Designing a minibinder for a MoaD/ThiS family protein

The target is a MoaD/ThiS family protein from a Chloroflexota bacterium. Its binding site spans several strands, the neighboring loops and part of a helix, and has a nonpolar center bordered by arginines and histidines.

Target sequence: MEAQTMMVNVRLSADMANILGKPRLTVPLEQDATVADLITILREQHPALQQNLNHVVPIISGHHASPTQQLSAGQEVALLRPIAGG

Starting binder, 91 residues: DDFPITILFGYAFENAANPNFSEEQKEDNVDFAFEQLGKLVKEHGLDGIAKVYEKIKNSGKFSKKDIKFLDKKFKEYKPYFEKILEEAKNQ

Modelled complex:
Amino acid sequence: MEAQTMMVNVRLSADMANILGKPRLTVPLEQDATVADLITILREQHPALQQNLNHVVPIISGHHASPTQQLSAGQEVALLRPIAGG
Amino acid sequence: DDFPITILFGYAFENAANPNFSEEQKEDNVDFAFEQLGKLVKEHGLDGIAKVYEKIKNSGKFSKKDIKFLDKKFKEYKPYFEKILEEAKNQ
Repeated sequence: MEAQTMMVNVRLSADMANILGKPRLTVPLEQDATVADLITILREQHPALQQNLNHVVPIISGHHASPTQQLSAGQEVALLRPIAGG
Repeated sequence: DDFPITILFGYAFENAANPNFSEEQKEDNVDFAFEQLGKLVKEHGLDGIAKVYEKIKNSGKFSKKDIKFLDKKFKEYKPYFEKILEEAKNQ
């Protein structure tokens, strides 16, 4: 049996959703994958998103997730863009 | 810390304003944002959520149409936030 993967649900900011033509992805990750690992894999799989992915704010369960935070199977990670009141 | 509140309202406005999204997509994404805000309401209170919303509305970045749409959504979600706060008091 290969290393077991977990499926994580990713919700994309409006600009990334426009680029890919879909608002959400399901991403297979290694069991101990972090938020940073998720972003790295997304850059590899979707090179068109590279610039957008440099500036995301990951939100999990309403809170700003740290890059080192480990992910769980079935978790929804929203990769949103910063919006300062400018 | 109100940073995630700002991010979530920003996402809601960006989806409401996007001409490329169907009404169904706009509704789904805006509902997601408000559901996530529900995860923050115990920590910040309804007043804390509303304060950030007023700040964003007053930023000048968004049309009156989009503000009216999100005002309606906020009004629809207010009982949901109040239920979360009421349940927290009973724990």

All structures and outcomes here are computed predictions, plausible but untested by experiment.

The binder's first helix covers target Val57, Ile59 and Leu80, while its second runs from target Arg11 and Arg24 to the loop at Ser61 to His64. Each candidate makes swaps in the reference, the best binder so far, which is initially the starting design.

What happens with serine in place of Tyr11, glutamine in place of Asn20, alanine in place of Phe32 and methionine in place of Leu40? The candidate is a far poorer predicted binder, with no reliable placement on the target. In the reference, binder Tyr11 lies against target Arg11, Ser13 and Leu80, and Phe32 against target Arg11, Glu76 and Ala78. Removing both rings probably costs much of that packing, though the other swaps may contribute.

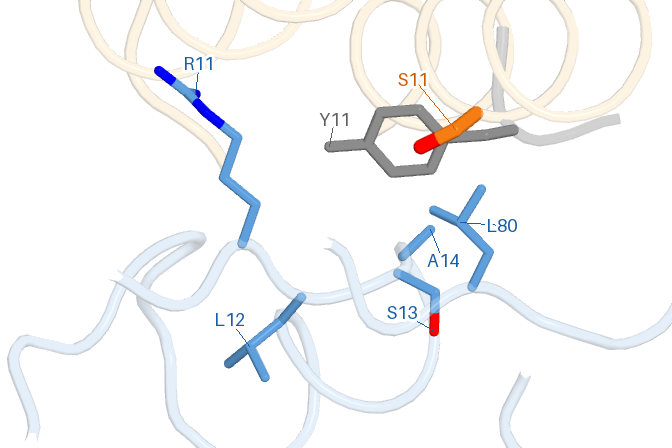
Serine (orange, new) in place of Tyr11 (gray, old), with target residues including Arg11, Ser13 and Leu80 in blue. In every panel, a dashed line is a polar contact in that particular model; the text follows the consensus of the predictions, so the two can differ.

How about valine in place of Ile7, glutamine in place of Glu14 and tyrosine in place of Phe21? Together they are expected to reduce affinity. The shorter valine no longer reaches target Pro82, the neutral glutamine gives up a salt bridge to target Arg81, and the tyrosine only grazes the target helix where Phe21 rests. Any of these losses could matter.

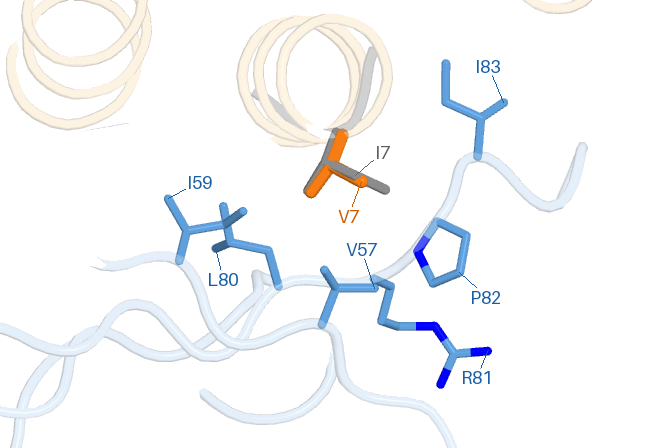
Valine in place of Ile7, near target Val57, Ile59, Leu80 and Pro82.

What follows from isoleucine in place of Glu14 and glutamate in place of Leu40? The pair is computed to be strongly unfavorable, and no dependable complex emerges. Isoleucine cannot keep the salt bridge to target Arg81, and glutamate brings a charge to where leucine covers target Gly62 and His63, so either may be responsible.

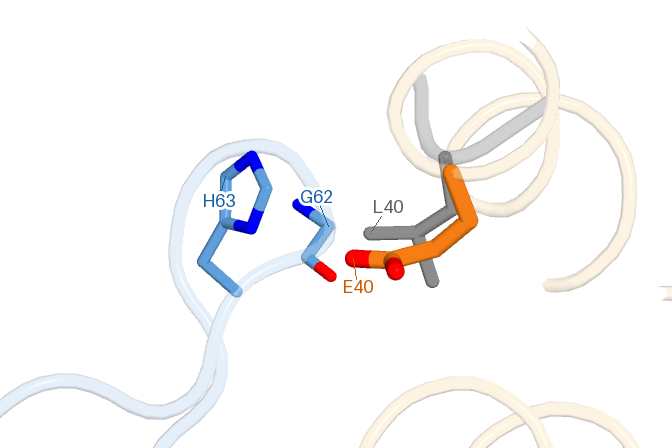
Glutamate in place of Leu40, beside target Gly62 and His63.

How does the binder fare with lysine in place of Phe3, phenylalanine in place of Leu8, glutamine in place of Asn20 and isoleucine in place of Asp28? Predicted binding is far poorer, and its position becomes uncertain. Leu8 and Asn20 hardly engage the target in the reference. Likelier causes are the loss of Phe3's ring from target Val57 and His64, and of Asp28's salt bridges to target Arg11 and Arg24.

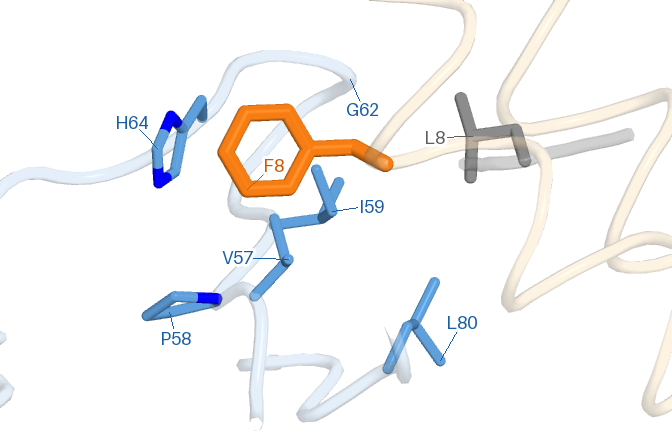
Phenylalanine in place of Leu8, overlaid on the reference pose near target Ile59, Gly62 and Leu80.

What would you expect from valine in place of Ile7, phenylalanine in place of Tyr11 and aspartate in place of Leu40? This set is computed to be unfavorable. Phenylalanine preserves the tyrosine's packing, but valine again misses target Pro82, and the short, charged aspartate leaves target His63 and only brushes Gly62. The contacts point toward positions 7 and 40 without separating them.

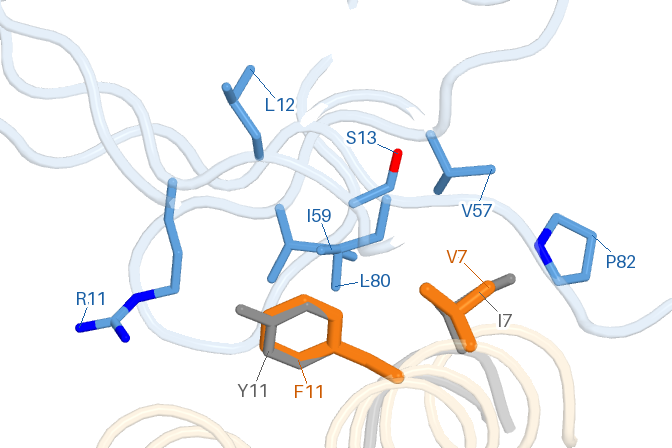
Valine in place of Ile7 and phenylalanine in place of Tyr11, near target Arg11, Val57, Leu80 and Pro82.

What about glutamate in place of Gln25, alanine in place of Asn29, tyrosine in place of Lys39 and lysine in place of Glu86? This candidate is a better predicted binder and becomes the reference. On the second helix, Tyr39 covers target Gly62 as well as Ser61, perhaps because a flat ring suits the exposed backbone at a glycine. Ala29 drops a hydrogen bond to target Arg11, while binder Tyr11 gains one, and binder Asn20 now bonds to target Asn18. Positions 25 and 86 make no lasting contact, and no single swap can take the credit.

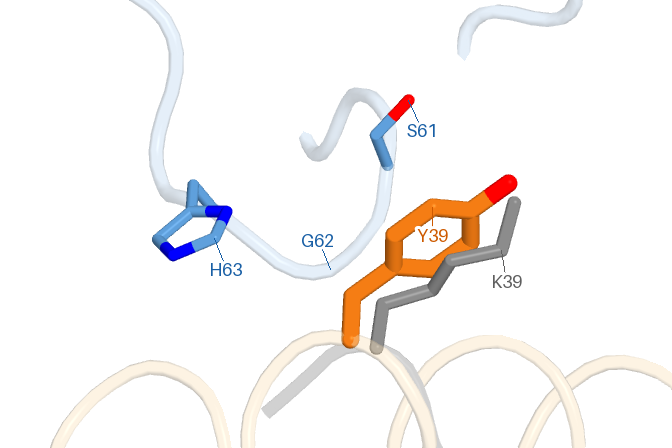
Tyrosine in place of Lys39, beside target Ser61, Gly62 and His63.

Where do phenylalanine in place of Tyr11, tyrosine in place of Asp28 and asparagine in place of Tyr39 lead? They are expected to reduce affinity sharply, leaving no trustworthy bound arrangement. The swaps remove the Tyr11 hydroxyl and the Asp28 charge, from residues that both engage target Arg11, along with the ring over target Ser61 and Gly62. These losses plausibly add up.

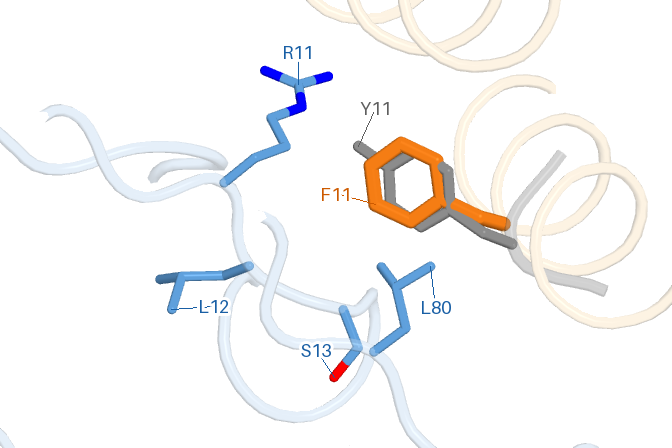
Phenylalanine in place of Tyr11, near target Arg11, Ser13 and Leu80.

What comes of aspartate in place of Phe32 and glutamine in place of Glu43? The result is a much poorer predicted binder that cannot be placed with confidence. Glu43 only skims target His63 in the reference, so suspicion falls on position 32. Aspartate there offers little packing surface and may be repelled by target Glu76.

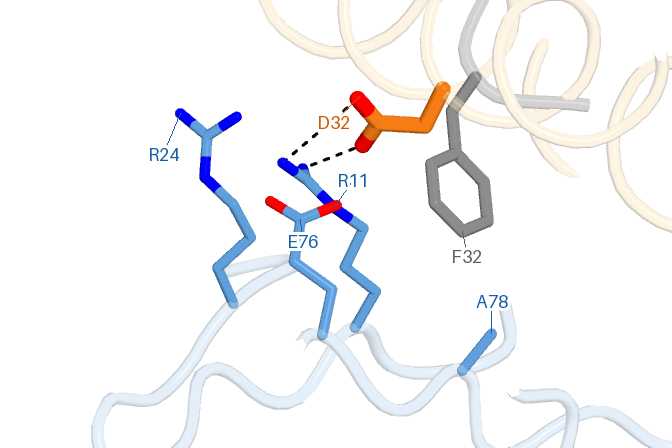
Aspartate in place of Phe32, near target Arg11, Arg24, Glu76 and Ala78.

And isoleucine in place of Leu8, with tyrosine in place of Leu40? The combination is computed to be unfavorable. Position 8 stays marginal, while Tyr40 gains a hydrogen bond to the backbone of target Gly62 but loses His63. Elsewhere, Phe3 comes off target His64, Ile7 off target Ile59, and Gln36 loses its bond to the backbone of target Ser61. The new bond apparently does not repay the disturbed fit.

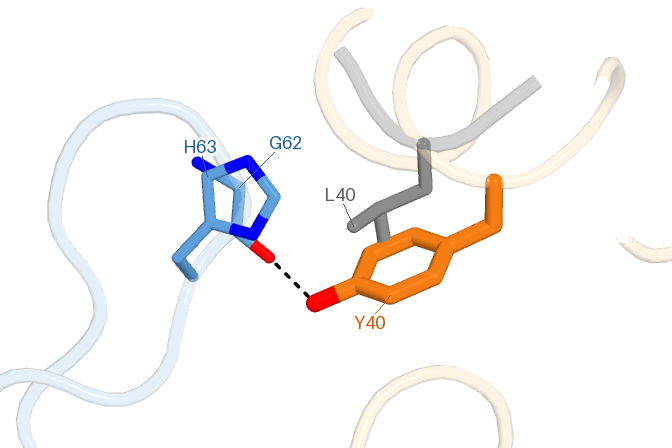
Tyrosine in place of Leu40, beside target Gly62 and His63.

What is the effect of glutamate in place of Pro4 and lysine in place of Pro79? They are expected to enhance affinity, and both enter the reference. Where Pro4 makes only glancing contact from the start of the first helix, Glu4 lies against target His63 and His64 and hydrogen bonds to the His64 backbone. Binder Ile7 trades target Ile59 for Ile83, and binder Tyr11 loses its bond to target Arg11. Glu4 is the more evident explanation, though removing a proline from the fourth helix, off the interface, might help the fold.

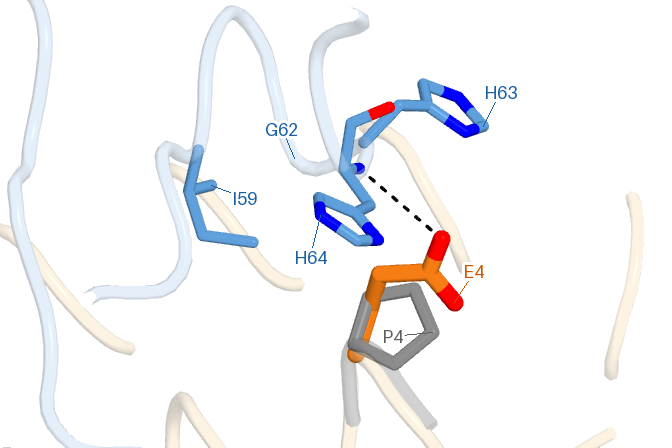
Glutamate in place of Pro4, near target Ile59, Gly62, His63 and His64.

How do glutamine in place of Phe3 and glutamate in place of Phe32 compare? They are computed to be highly unfavorable, and the binding geometry is unresolved. In the reference, Phe3 rests on target Val57, His64 and Ile83, and Phe32 on target Arg11, Glu76 and Ala78. Flexible polar side chains probably cover these patches less well than rings.

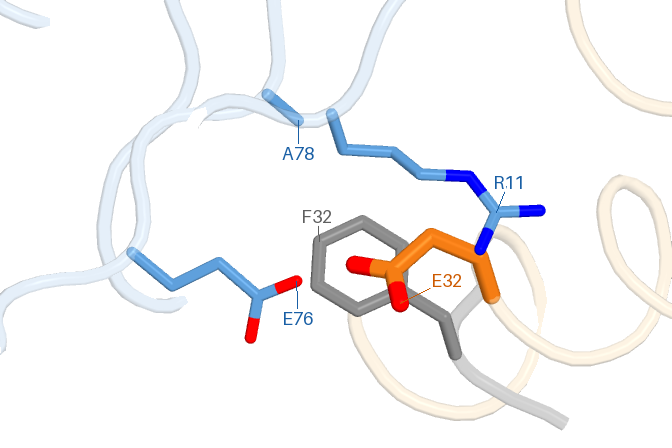
Glutamate in place of Phe32, near target Arg11, Glu76 and Ala78.

What if we have tyrosine in place of Phe3, arginine in place of Glu4, valine in place of Phe21 and leucine in place of Phe32? Predicted affinity falls steeply, and the binder shifts. Tyr3 has no stable contact, Arg4 bonds to target His63 but loses His64, and Val21 leaves target Ala17. Leu32 moves from target Glu76 and Ala78 toward Ser13 and Leu80. With so much rearranged, the cause cannot be assigned to one swap.

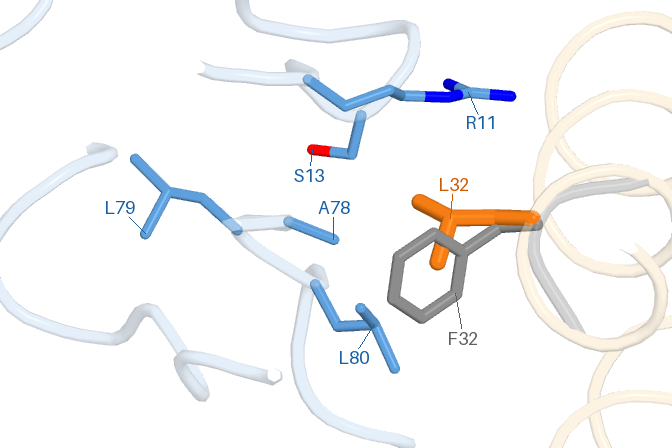
Leucine in place of Phe32, near target Arg11, Ser13 and Leu80, with the old binder overlaid on the new pose.

What do tyrosine in place of Glu4, aspartate in place of Phe21 and tyrosine in place of Phe32 produce? They give a far poorer predicted binder. Tyr32 keeps the phenylalanine's partners. Tyr4, however, sits on target Ile59 and His64 without the backbone hydrogen bond, and Asp21 abandons target Ala17, a nonpolar surface ill suited to a charge. Those two swaps look the more costly.

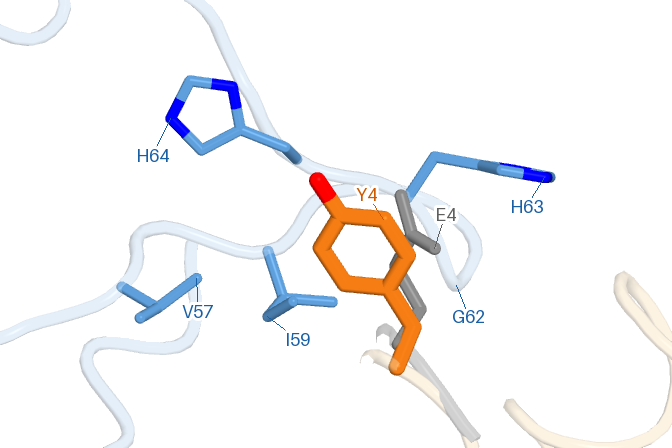
Tyrosine in place of Glu4, near target Ile59, His63 and His64.

How about valine in place of Thr6, tyrosine in place of Asp28, asparagine in place of Tyr39 and tyrosine in place of Leu40? These are expected to reduce affinity greatly, with no credible docking. Thr6 normally meets target Ile83, and the other swaps remove the charge facing target Arg11 and Arg24 and alter the cover over target Ser61 to His63. The same swaps at 28 and 39 accompany an earlier steep drop, which suggests that at least one is harmful.

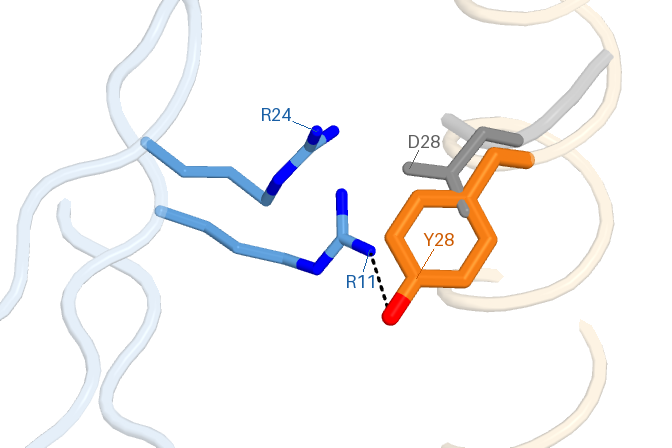
Tyrosine in place of Asp28, beside target Arg11 and Arg24.

What happens with serine in place of Glu4, tryptophan in place of Glu14 and glutamine in place of Phe32? The set is computed to be very unfavorable. Ser4 scarcely reaches the target histidines, and Trp14 exchanges the salt bridge to target Arg81 for packing on Ile83. Gln32 bonds to the backbone of target Arg11, but the binder moves and Phe3 loses target Val57 and His64. The new contacts seem a poor trade.

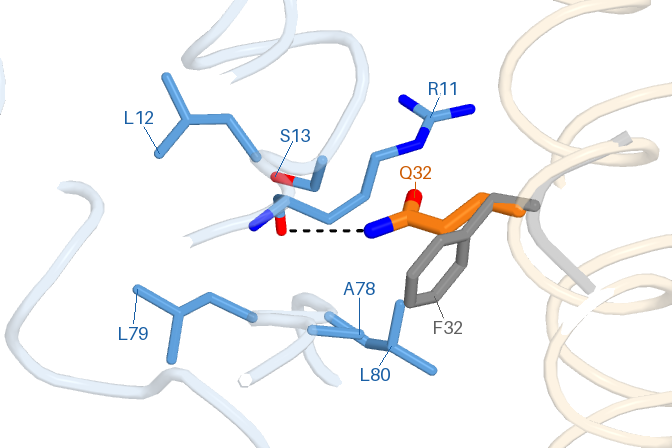
Glutamine in place of Phe32, near target Arg11, Ala78 and Leu80, with the old binder overlaid on the new pose.

What would you expect from serine in place of Asn15, threonine in place of Ser22 and isoleucine in place of Val30? The candidate is a better predicted binder and takes over as the reference. The swapped residues' own contacts do not explain this: position 15 still just brushes target Ala14, and the others make no persistent contact. Binder Phe21 and Glu25 both gain packing on target Pro23, so the swaps may subtly reshape the region between the first two helices.

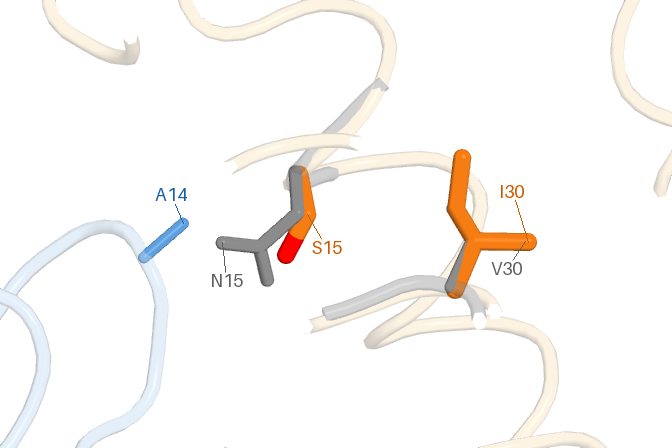
Serine in place of Asn15 and isoleucine in place of Val30, with target Ala14.

Where do asparagine in place of Thr6, phenylalanine in place of Ser15, serine in place of Asn20 and tryptophan in place of Phe21 take us? They are expected to reduce affinity. Asn6 keeps target Ile83, Phe15 reaches target Ala14 and Pro23, and Trp21 spreads from target Ala17 to Pro23. Yet Ser20 loses the hydrogen bond to target Asn18, Tyr11 its packing on target Arg11, and Glu25 its hold on target Pro23. The larger rings may displace useful contacts.

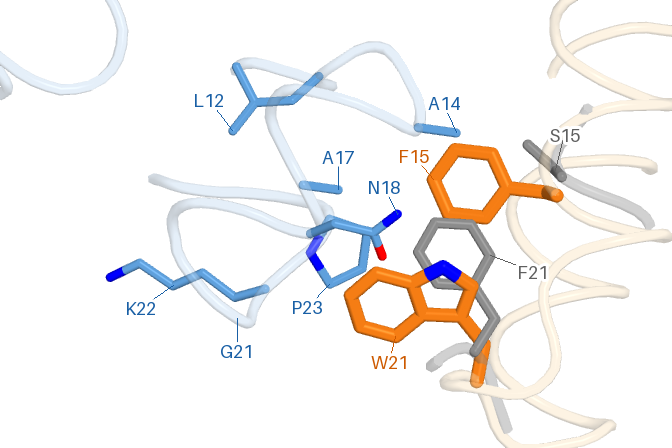
Tryptophan in place of Phe21 and phenylalanine in place of Ser15, near target Ala14, Ala17, Asn18 and Pro23.

What about phenylalanine in place of Thr6 and glutamine in place of Asn20? Predicted binding is essentially unchanged, and the reference stays. Phe6 meets target Ile83 as threonine does, and Gln20 remains against target Asn18 without the hydrogen bond. Either both swaps are tolerated or their effects cancel.

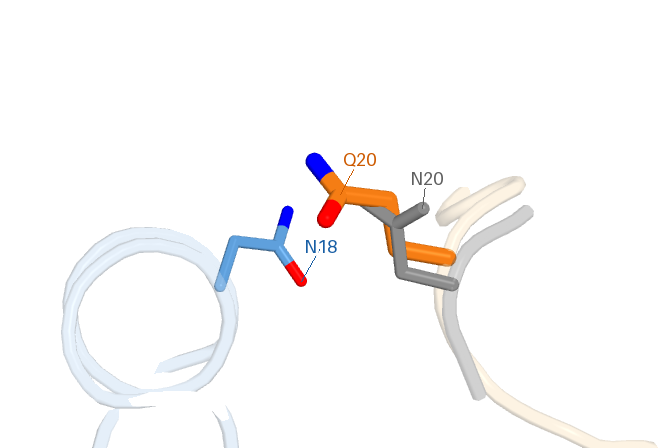
Glutamine in place of Asn20, beside target Asn18.

The best design overall therefore carries Glu4, Ser15, Thr22, Glu25, Ala29, Ile30, Tyr39, Lys79 and Lys86. It is a far better predicted binder than the start, with a confidently modelled interface.

Final sequence: DDFEITILFGYAFESAANPNFTEEEKEDAIDFAFEQLGYLVKEHGLDGIAKVYEKIKNSGKFSKKDIKFLDKKFKEYKKYFEKILKEAKNQ

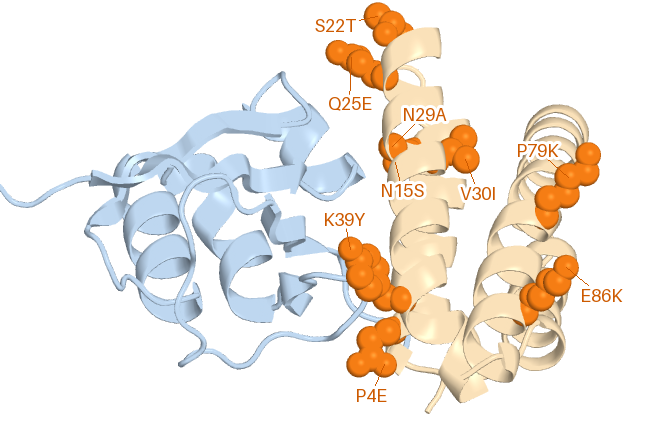
The final complex, with the target pale blue, the binder pale orange and side chains that differ from the start as orange spheres.

So what does this target want from a binder? Since the swaps always come in groups, each preference is an inference. The predictions favor a nonpolar center: phenylalanine at binder position 3 and isoleucine at 7 over target Val57 and Ile83, with tyrosine at 11 and phenylalanine at 32 against target Arg11. Around it they favor acidic side chains, at 14 for target Arg81 and at 28 for target Arg11 and Arg24.

Along the target loop from Ser61 to His64, they favor binder Glu4 and Gln36 for backbone hydrogen bonds, and Tyr39 and Leu40 for packing. Binder Phe21 suits the small nonpolar patch of target Ala14, Ala17 and Pro23, while binder positions 6 and 20 appear more forgiving. The predictions argue against replacing the central rings with small or polar residues, removing the acids that face the arginines, putting a charge or a bulky ring at 40, and gaining a new contact at the cost of established ones.